Q: Which surface of the target, an Imm7 family immunity protein from Burkholderiales, does this 85-residue minibinder cover? The two sequences are these.
Target: MILSVGWCVLRSSRIAYAHTSAEDARLMDEAIAEADARLWVSFREWMASNSSPLLLWTLHEQHNNHQGMLQVYLSRNHRGSPFWDMLGWIAEHGPSSYGLFYVNDDEESDSSGNVFRVHRIMSGRVDEMPDPFFGPIVPNLESEHPYNRDIPGGSLDAT
Starting binder: SREQEASDGMIRKLRALLEKIVERHAAAGPGQERKRIQLLQQVVDLLEWAAAQVKDNPELYREAMALADRARGLIAESEERLRRS

Computed backbone of the complex, before any changes:
């Protein structure tokens, strides 16, 4: 089962600080706002069709900042969850978006179930990398992870 | 389709903006290069996003990507000038 928490900035373009005329600023802001609004509508529609009750999310549209702040929490769910599809959708449809998602999958082999993995969305890609901060969940965060309690003894004996 | 019409409109707006940036680029001194690179990168991002919306319309797709390629060429020129300065 997968546990995740993360955030993402959904956007249609990188932020430019560099316009030097009021007319250029207005024209660029209009184009960004239109593209962002269409991206955010598309994301909400995709989520309405593809999400599940265990994938909790909010999207705060900050039109003046050209940022859609997505916050995500995935309660323990099956591996075929819409969570992975959501990461792929964001990378494909909003390639200027960026975000970090901490994931623990307790069904991974060996030590992988006892760590977080970071999934980074950036530049139209989803890249998986080790978490450099917490290390092993047991013992660094938990003395006995409640999820792991059910697997080592029970799983081997219950076959 | 409505999506294609909206994207066509955006491509036209971005073309006009790109032409204005080109005019100012020719007149502005080298100290503005970083600001122009950032603005051009945003133009590229929006053109590529718009092209993705119209990938089933080859004429609009090619137009958007050609404009994005033009903007990328201008970015490369500005980056070269910064390296020499």

A: It covers a helical face and the loop beside it. On the target, Glu23, Asp24 and Glu34 supply negative charge, Leu27, Met28, Ala31 and Ile32 form a greasy strip, and Arg38 adds positive charge. The loop runs from Ser12 to Ser21, and a small patch around His93 and Ser96 completes the site. The binder lays its first two helices here. Every structure and every verdict below comes from computation, not from a laboratory measurement.

Q: Round one is p.Asp45Trp/Leu46Asn, both on helix 2. Binder Asp45 pairs with target Arg14 and hydrogen-bonds to Ser96; binder Leu46 sits against target Ala31, Ile32 and the nearby serines. Tighter, looser or the same?

A: Much looser, by prediction, so the start remains the best design so far. The model finds no reliable placement for either new side chain. Asn is polar where Leu was greasy, which probably hurts, but the two replacements can't be separated.

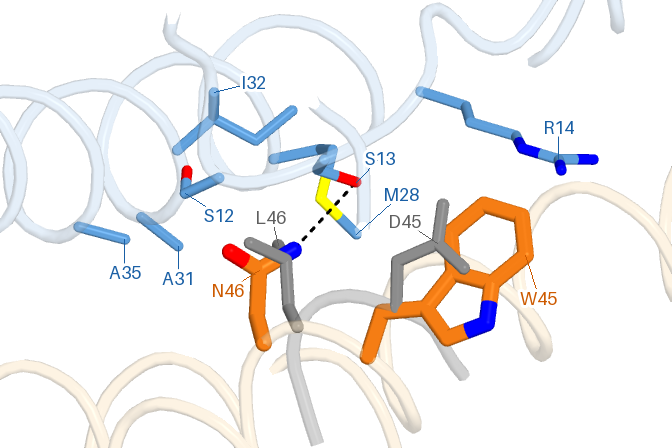
Binder p.Asp45Trp/Leu46Asn, old side chains gray and new ones orange, near target Arg14, Met28, Ala31 and Ile32 in blue. In every panel, a dashed line is a polar contact in that particular model; the discussion ignores those that don't recur across predictions.

Q: Next, p.Ala6Tyr/Leu46Asn. Binder Ala6, on helix 1, only grazes target Glu34 and Arg38; Leu46 has the greasy contacts already described. How does the variant's affinity compare with the best design so far?

A: It is predicted to fall far short, and the best design stays put. Again the model can't settle the new residues. Lost greasy contact at 46 is a plausible cause, though Tyr6 may contribute.

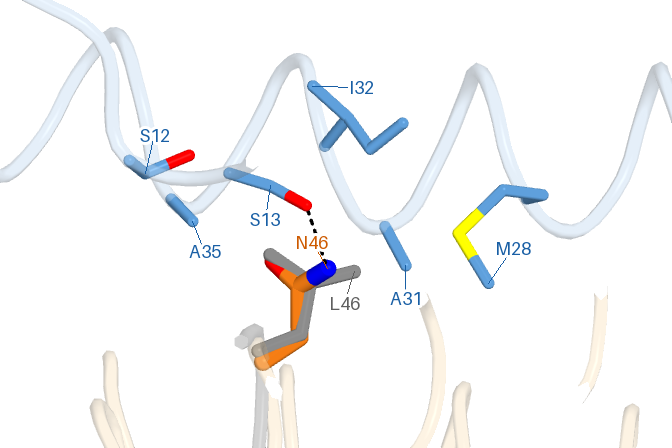
Binder p.Leu46Asn near target Met28, Ala31 and Ile32.

Q: Then p.Glu3Asp/Leu46His. Binder Glu3, near the start of helix 1, forms a salt bridge with target Arg38. Would swapping to this variant improve the design?

A: No, the prediction is a large setback, and nothing is carried forward. Neither new residue has a dependable position. Asp keeps the charge of Glu on a shorter side chain, while His is more polar than Leu; the second change looks the likelier problem, but that is inference.

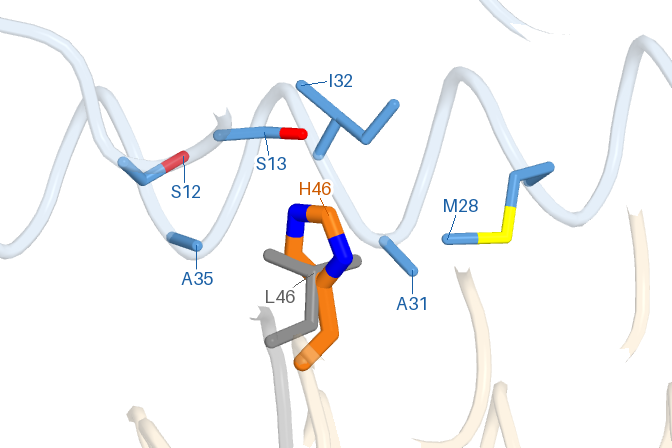
Binder p.Leu46His near target Met28, Ala31 and Ile32.

Q: Round four is p.Lys35His/Leu46Thr. Binder Lys35, on helix 2, rests against target Ala18. Does the binder hold on any differently?

A: Yes, it is predicted to lose much of its hold, so the best design is unchanged. His35 still rests on Ala18, but Thr46 reaches only Met28, leaving Ala31 and Ile32. Thr is smaller and more polar than Leu, which may explain part of the loss.

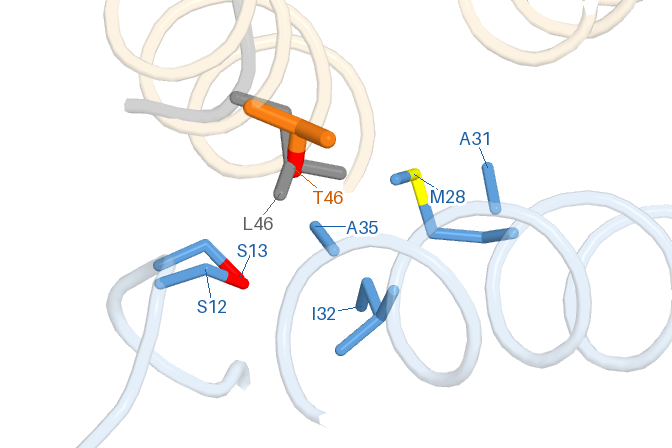
Binder p.Leu46Thr near target Met28, Ala31 and Ile32.

Q: Now p.Glu3Met/Gln32Arg/Lys35Arg/Asp45Thr. Glu3 and Asp45 hold target Arg38 and Arg14 by charge, Lys35 touches Ala18, and Gln32 merely brushes Thr20. Tighter, looser or the same?

A: Much looser, as predicted, and the replacements are dropped. The model gives no trustworthy contacts for them. Two negative charges facing target arginines disappear at once, a reasonable suspect among four changes.

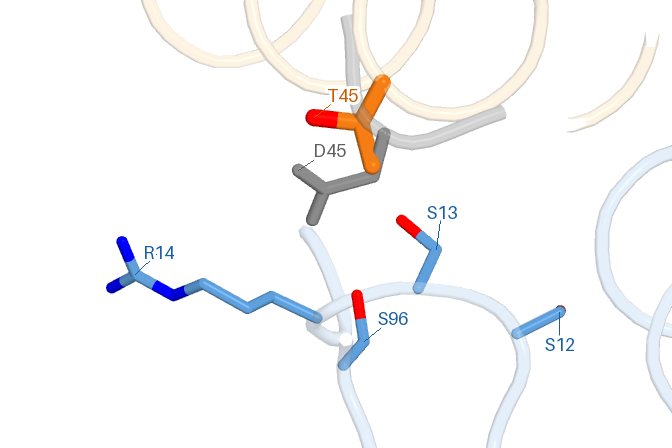
Binder p.Asp45Thr near target Ser12, Ser13, Arg14 and Ser96.

Q: Round six is p.Lys20Arg/Ala76Glu. Binder Lys20, on helix 1, makes a salt bridge with target Asp24; Ala76, on helix 3, has no lasting contact with the target. How does it compare in affinity?

A: It is predicted to outperform the best design so far and takes its place. Arg20 keeps the salt bridge and also lies against Asp24. Arg's broader charged group may suit this acidic patch; Glu76 still touches nothing, so its share is unclear.

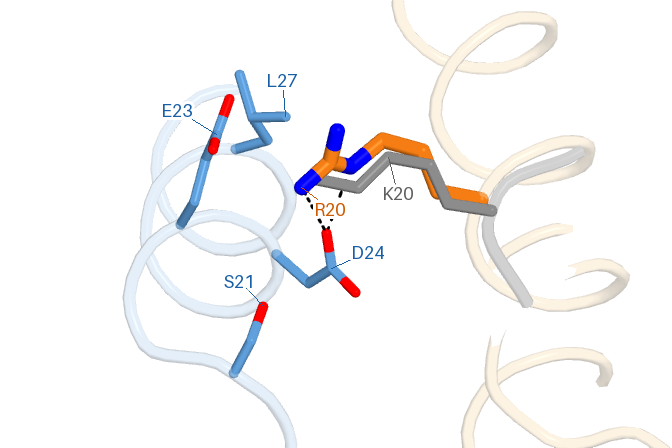
Binder p.Lys20Arg near target Glu23, Asp24 and Leu27.

Q: From that design, p.Ala6Glu/Ser7Arg/Met10Asp/Arg20Glu, all on helix 1. Ser7 hydrogen-bonds to target Arg38, Met10 lies on Glu34 and Ala35, Arg20 pairs with Asp24, and Ala6 makes only slight contact. Would this be an improvement?

A: No, it is predicted to be a large setback, and the best design stands. No new contact can be read with confidence. Glu20 would put negative charge beside target Glu23 and Asp24, a likely source of repulsion, though three other changes came with it.

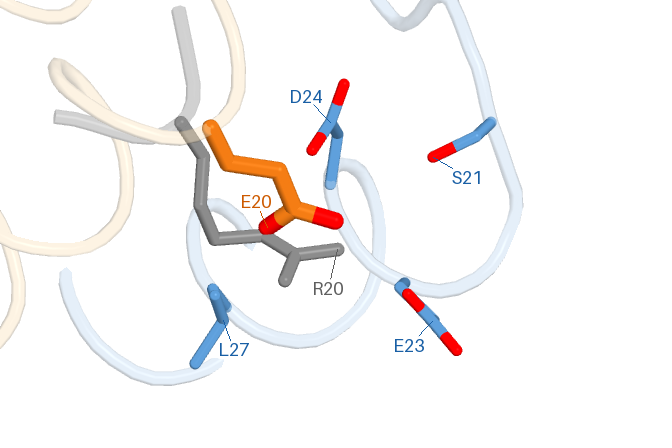
Binder p.Arg20Glu near target Glu23, Asp24 and Leu27.

Q: Next is p.Leu17Ile/Gln42Trp. Binder Leu17, on helix 1, touches target Asp24 and Met28. Gln42, on helix 2, hydrogen-bonds to Ser13 and to the backbone of Arg14. Does the hold change?

A: Yes, it is predicted to weaken greatly, so neither replacement is kept. Ile17 still finds Leu27 and Met28. Trp42 gains greasy neighbors, including Ile15 and Ala18, but loses both hydrogen bonds, which its bulky aromatic side chain does not replace.

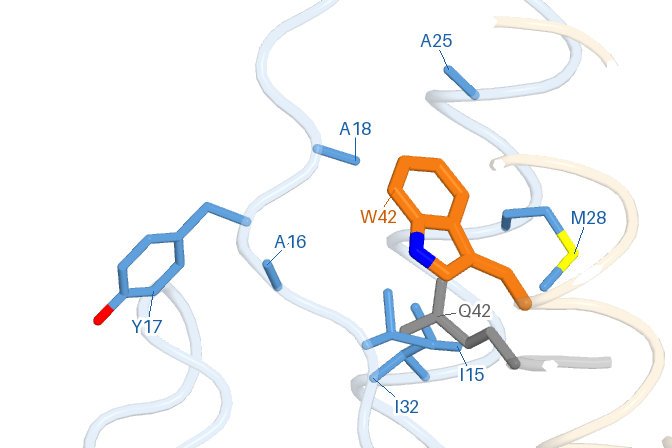
Binder p.Gln42Trp near target Ile15, Ala16, Ala18 and Met28.

Q: Round nine is p.Glu3Ala/Ala6Glu/Met10Asp/Asp45Gln. In the current best, Glu3 and Ala6 barely reach target Arg38, Met10 lies on Glu34 and Ala35, and Asp45 bonds to Arg14 and Ser96. Tighter, looser or the same?

A: Much tighter, by prediction; this becomes the best design so far. Glu6 and Asp10 both form salt bridges with Arg38, while Ala3 touches nothing steadily. Gln45 gives up the Arg14 salt bridge and the Ser96 bond but keeps its hydrogen bond to the Arg14 backbone. The new charge pairing at Arg38 probably helps, though the four changes share the credit.

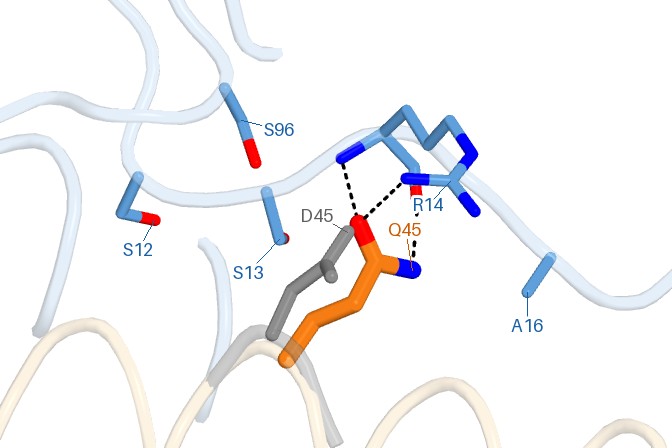
Binder p.Asp45Gln near target Ser13, Arg14 and Ser96.

Q: Now p.Arg20Lys/Lys35Ala. Arg20 currently pairs with target Glu23, and Lys35 just grazes His19 and Thr20. How does its affinity compare?

A: It is predicted to fall short, plainly but not drastically, and the best design is kept. Lys20 rests on Leu27 and no longer pairs with Glu23, a likely cost. Ala35 still only grazes His19.

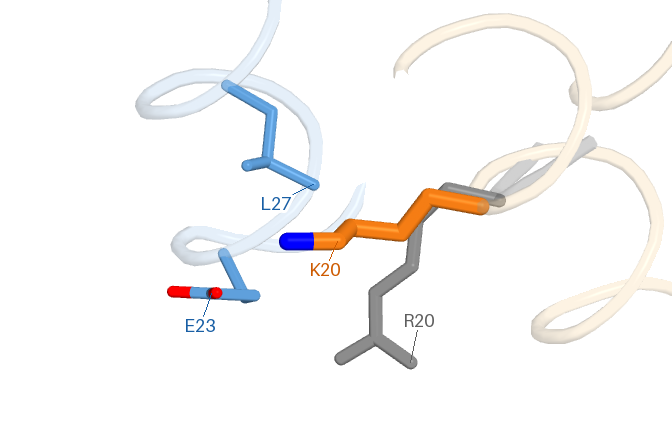
Binder p.Arg20Lys near target Glu23 and Leu27.

Q: Then p.Ile21Val/Lys35Gln/Gln45Met/Leu46Val. Binder Ile21 touches target Met28, Gln45 holds the Arg14 backbone, and Leu46 covers Ala31 and Ile32. Is it worth swapping in?

A: No, a plain setback is predicted, and all four are left out. Met45 loses the backbone hydrogen bond, and Val46 hardly reaches its neighbors. Val21 moves to Leu27, and Gln35 meets Ala18. Less greasy bulk at 46 and a lost hydrogen bond at 45 may both matter.

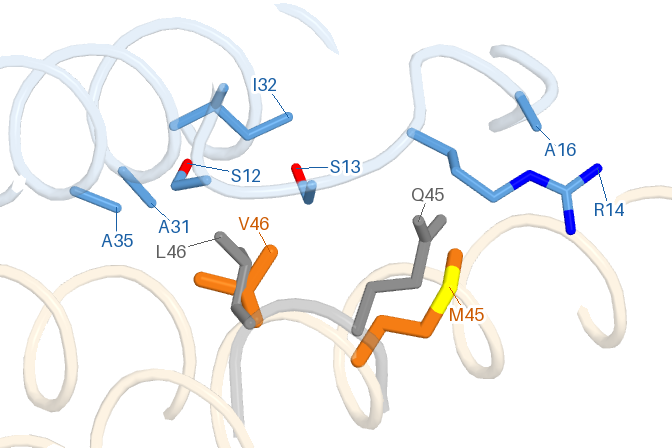
Binder p.Gln45Met/Leu46Val near target Ser13, Arg14, Ala31 and Ile32.

Q: Next, p.Glu6Asp/Ser7Trp/Lys13Tyr/Gln53Leu. Glu6 pairs with target Arg38, Lys13 with Glu34, and Gln53 hydrogen-bonds to the backbone of His93; Ser7 is nearly idle. Does the hold change?

A: Yes, a large loss is predicted, and the best design remains. The model places none of the four reliably. Tyr13 and Leu53 can't replace the charge of Lys or the polar group of Gln, which may account for some of it.

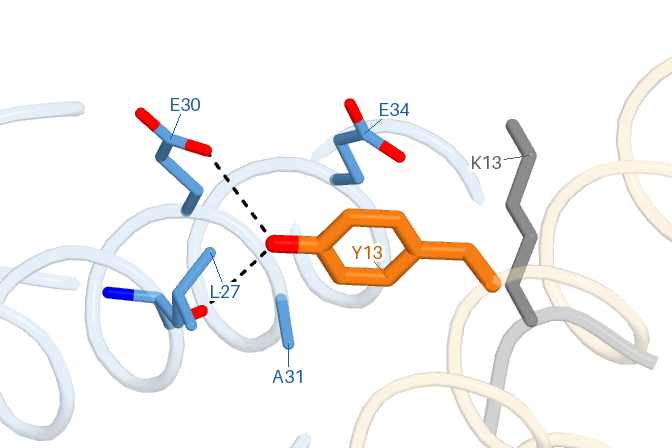
Binder p.Lys13Tyr near target Leu27, Glu30, Ala31 and Glu34.

Q: Round thirteen is p.Arg24Tyr/Leu46Ala. Binder Arg24, on helix 1, pairs with target Asp24, touches Glu23 and hydrogen-bonds to Ser21. Leu46 is as before. Tighter, looser or the same?

A: Much looser in the prediction, so neither change is adopted. No firm contacts emerge. Tyr lacks Arg's positive charge and Ala lacks Leu's bulk; either could be to blame.

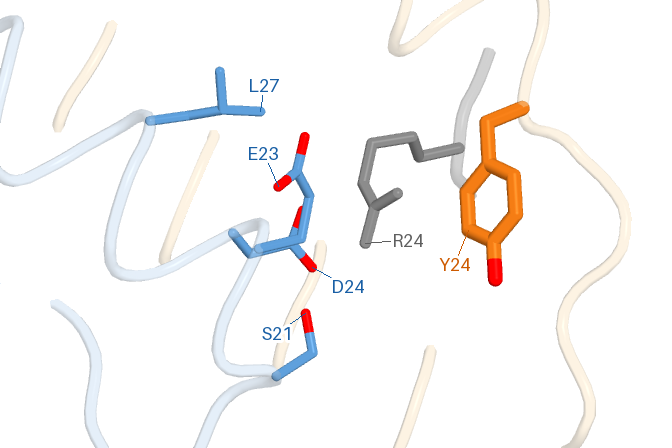
Binder p.Arg24Tyr, laid onto the earlier design's pose, near target Ser21, Glu23 and Asp24.

Q: Then p.Glu6Asp/Arg20Lys/Leu39Glu/Leu46Gln. Glu6 and Arg20 pair with target Arg38 and Glu23. Leu39 sits among Tyr17, Asp24 and Met28, and Leu46 on Ala31 and Ile32. How does it compare?

A: It is predicted to fall far short, leaving the best design in place. The new side chains have no dependable positions. Two greasy residues turn polar, and Glu39 would add negative charge near Asp24, a probable penalty.

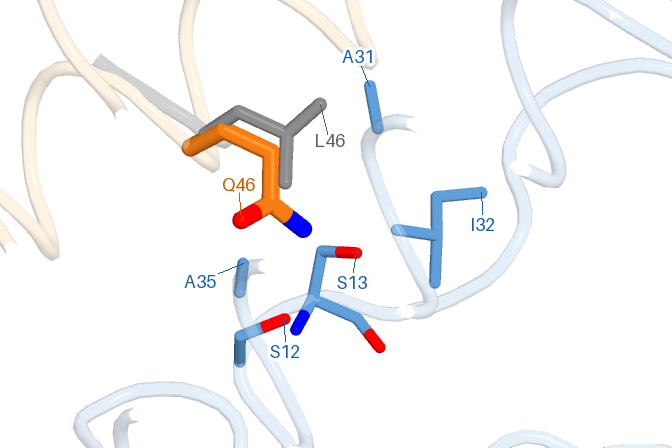
Binder p.Leu46Gln, laid onto the earlier design's pose, near target Ala31 and Ile32.

Q: Now p.Ile21Arg/Gln45Lys. Ile21 touches target Met28, and Gln45 holds the Arg14 backbone. Would this improve the design?

A: No, it is predicted to be a large setback, and it is not carried forward. Arg21 pairs with Glu23 but leaves Met28, while Lys45 touches Ser13 and Ile15 without the backbone bond. Placing Lys near target Arg14 may be unfavorable, since both are positive.

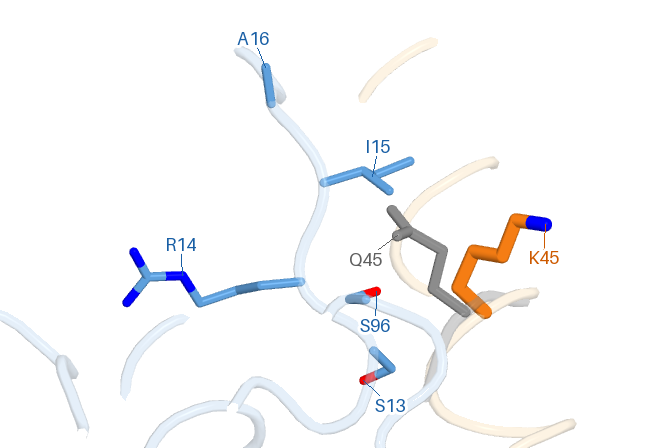
Binder p.Gln45Lys near target Ser13, Arg14 and Ile15.

Q: Which design finishes as the best?

A: The one from round nine, which also carries p.Lys20Arg/Ala76Glu from round six. It is predicted to bind far better than the start.
Final binder: SRAQEESDGDIRKLRALLERIVERHAAAGPGQERKRIQLLQQVVQLLEWAAAQVKDNPELYREAMALADRARGLIEESEERLRRS

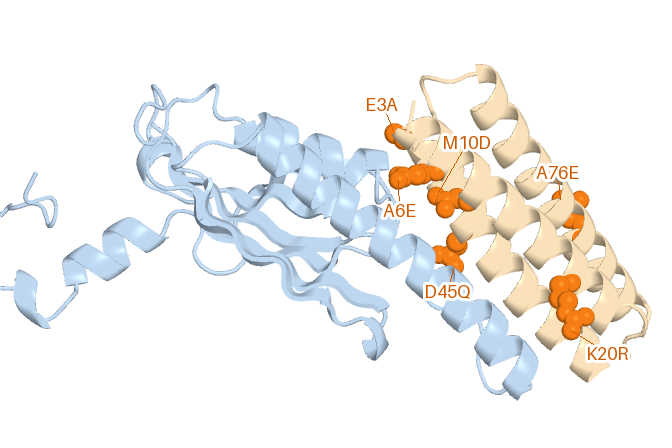
The whole final complex, target pale blue and binder pale orange, with side chains changed from the start as orange spheres.

Q: What does this target want from a binder?

A: The predictions favor matching charge along helix 1. Glu6 and Asp10 face target Arg38, Lys13 faces Glu34, and Arg20 and Arg24 face Glu23 and Asp24. At 20, Arg appears in the gains, while rounds with Lys or Glu there lose, always alongside other changes.

The greasy strip favors Leu17, Ile21, Leu39 and Leu46. Every round replacing Leu46 loses, whether with Asn, His, Thr, Val, Ala or Gln, yet never as a lone change, so its importance is likely rather than proven.

Near the loop, uncharged polar side chains look best: Gln42 and Gln45 both hydrogen-bond to the target's backbone, as Gln53 does at His93. Trp, Thr, Met and Lys at 45 all appear in losing rounds. Trp49, never varied, spans Ser12, Ala35 and Arg38 and seems worth keeping.

The things to avoid are negative charge beside Glu23 and Asp24, polar groups on the greasy strip, and a bulky aromatic at 42. Position 35 makes only light contact, so it offers little guidance.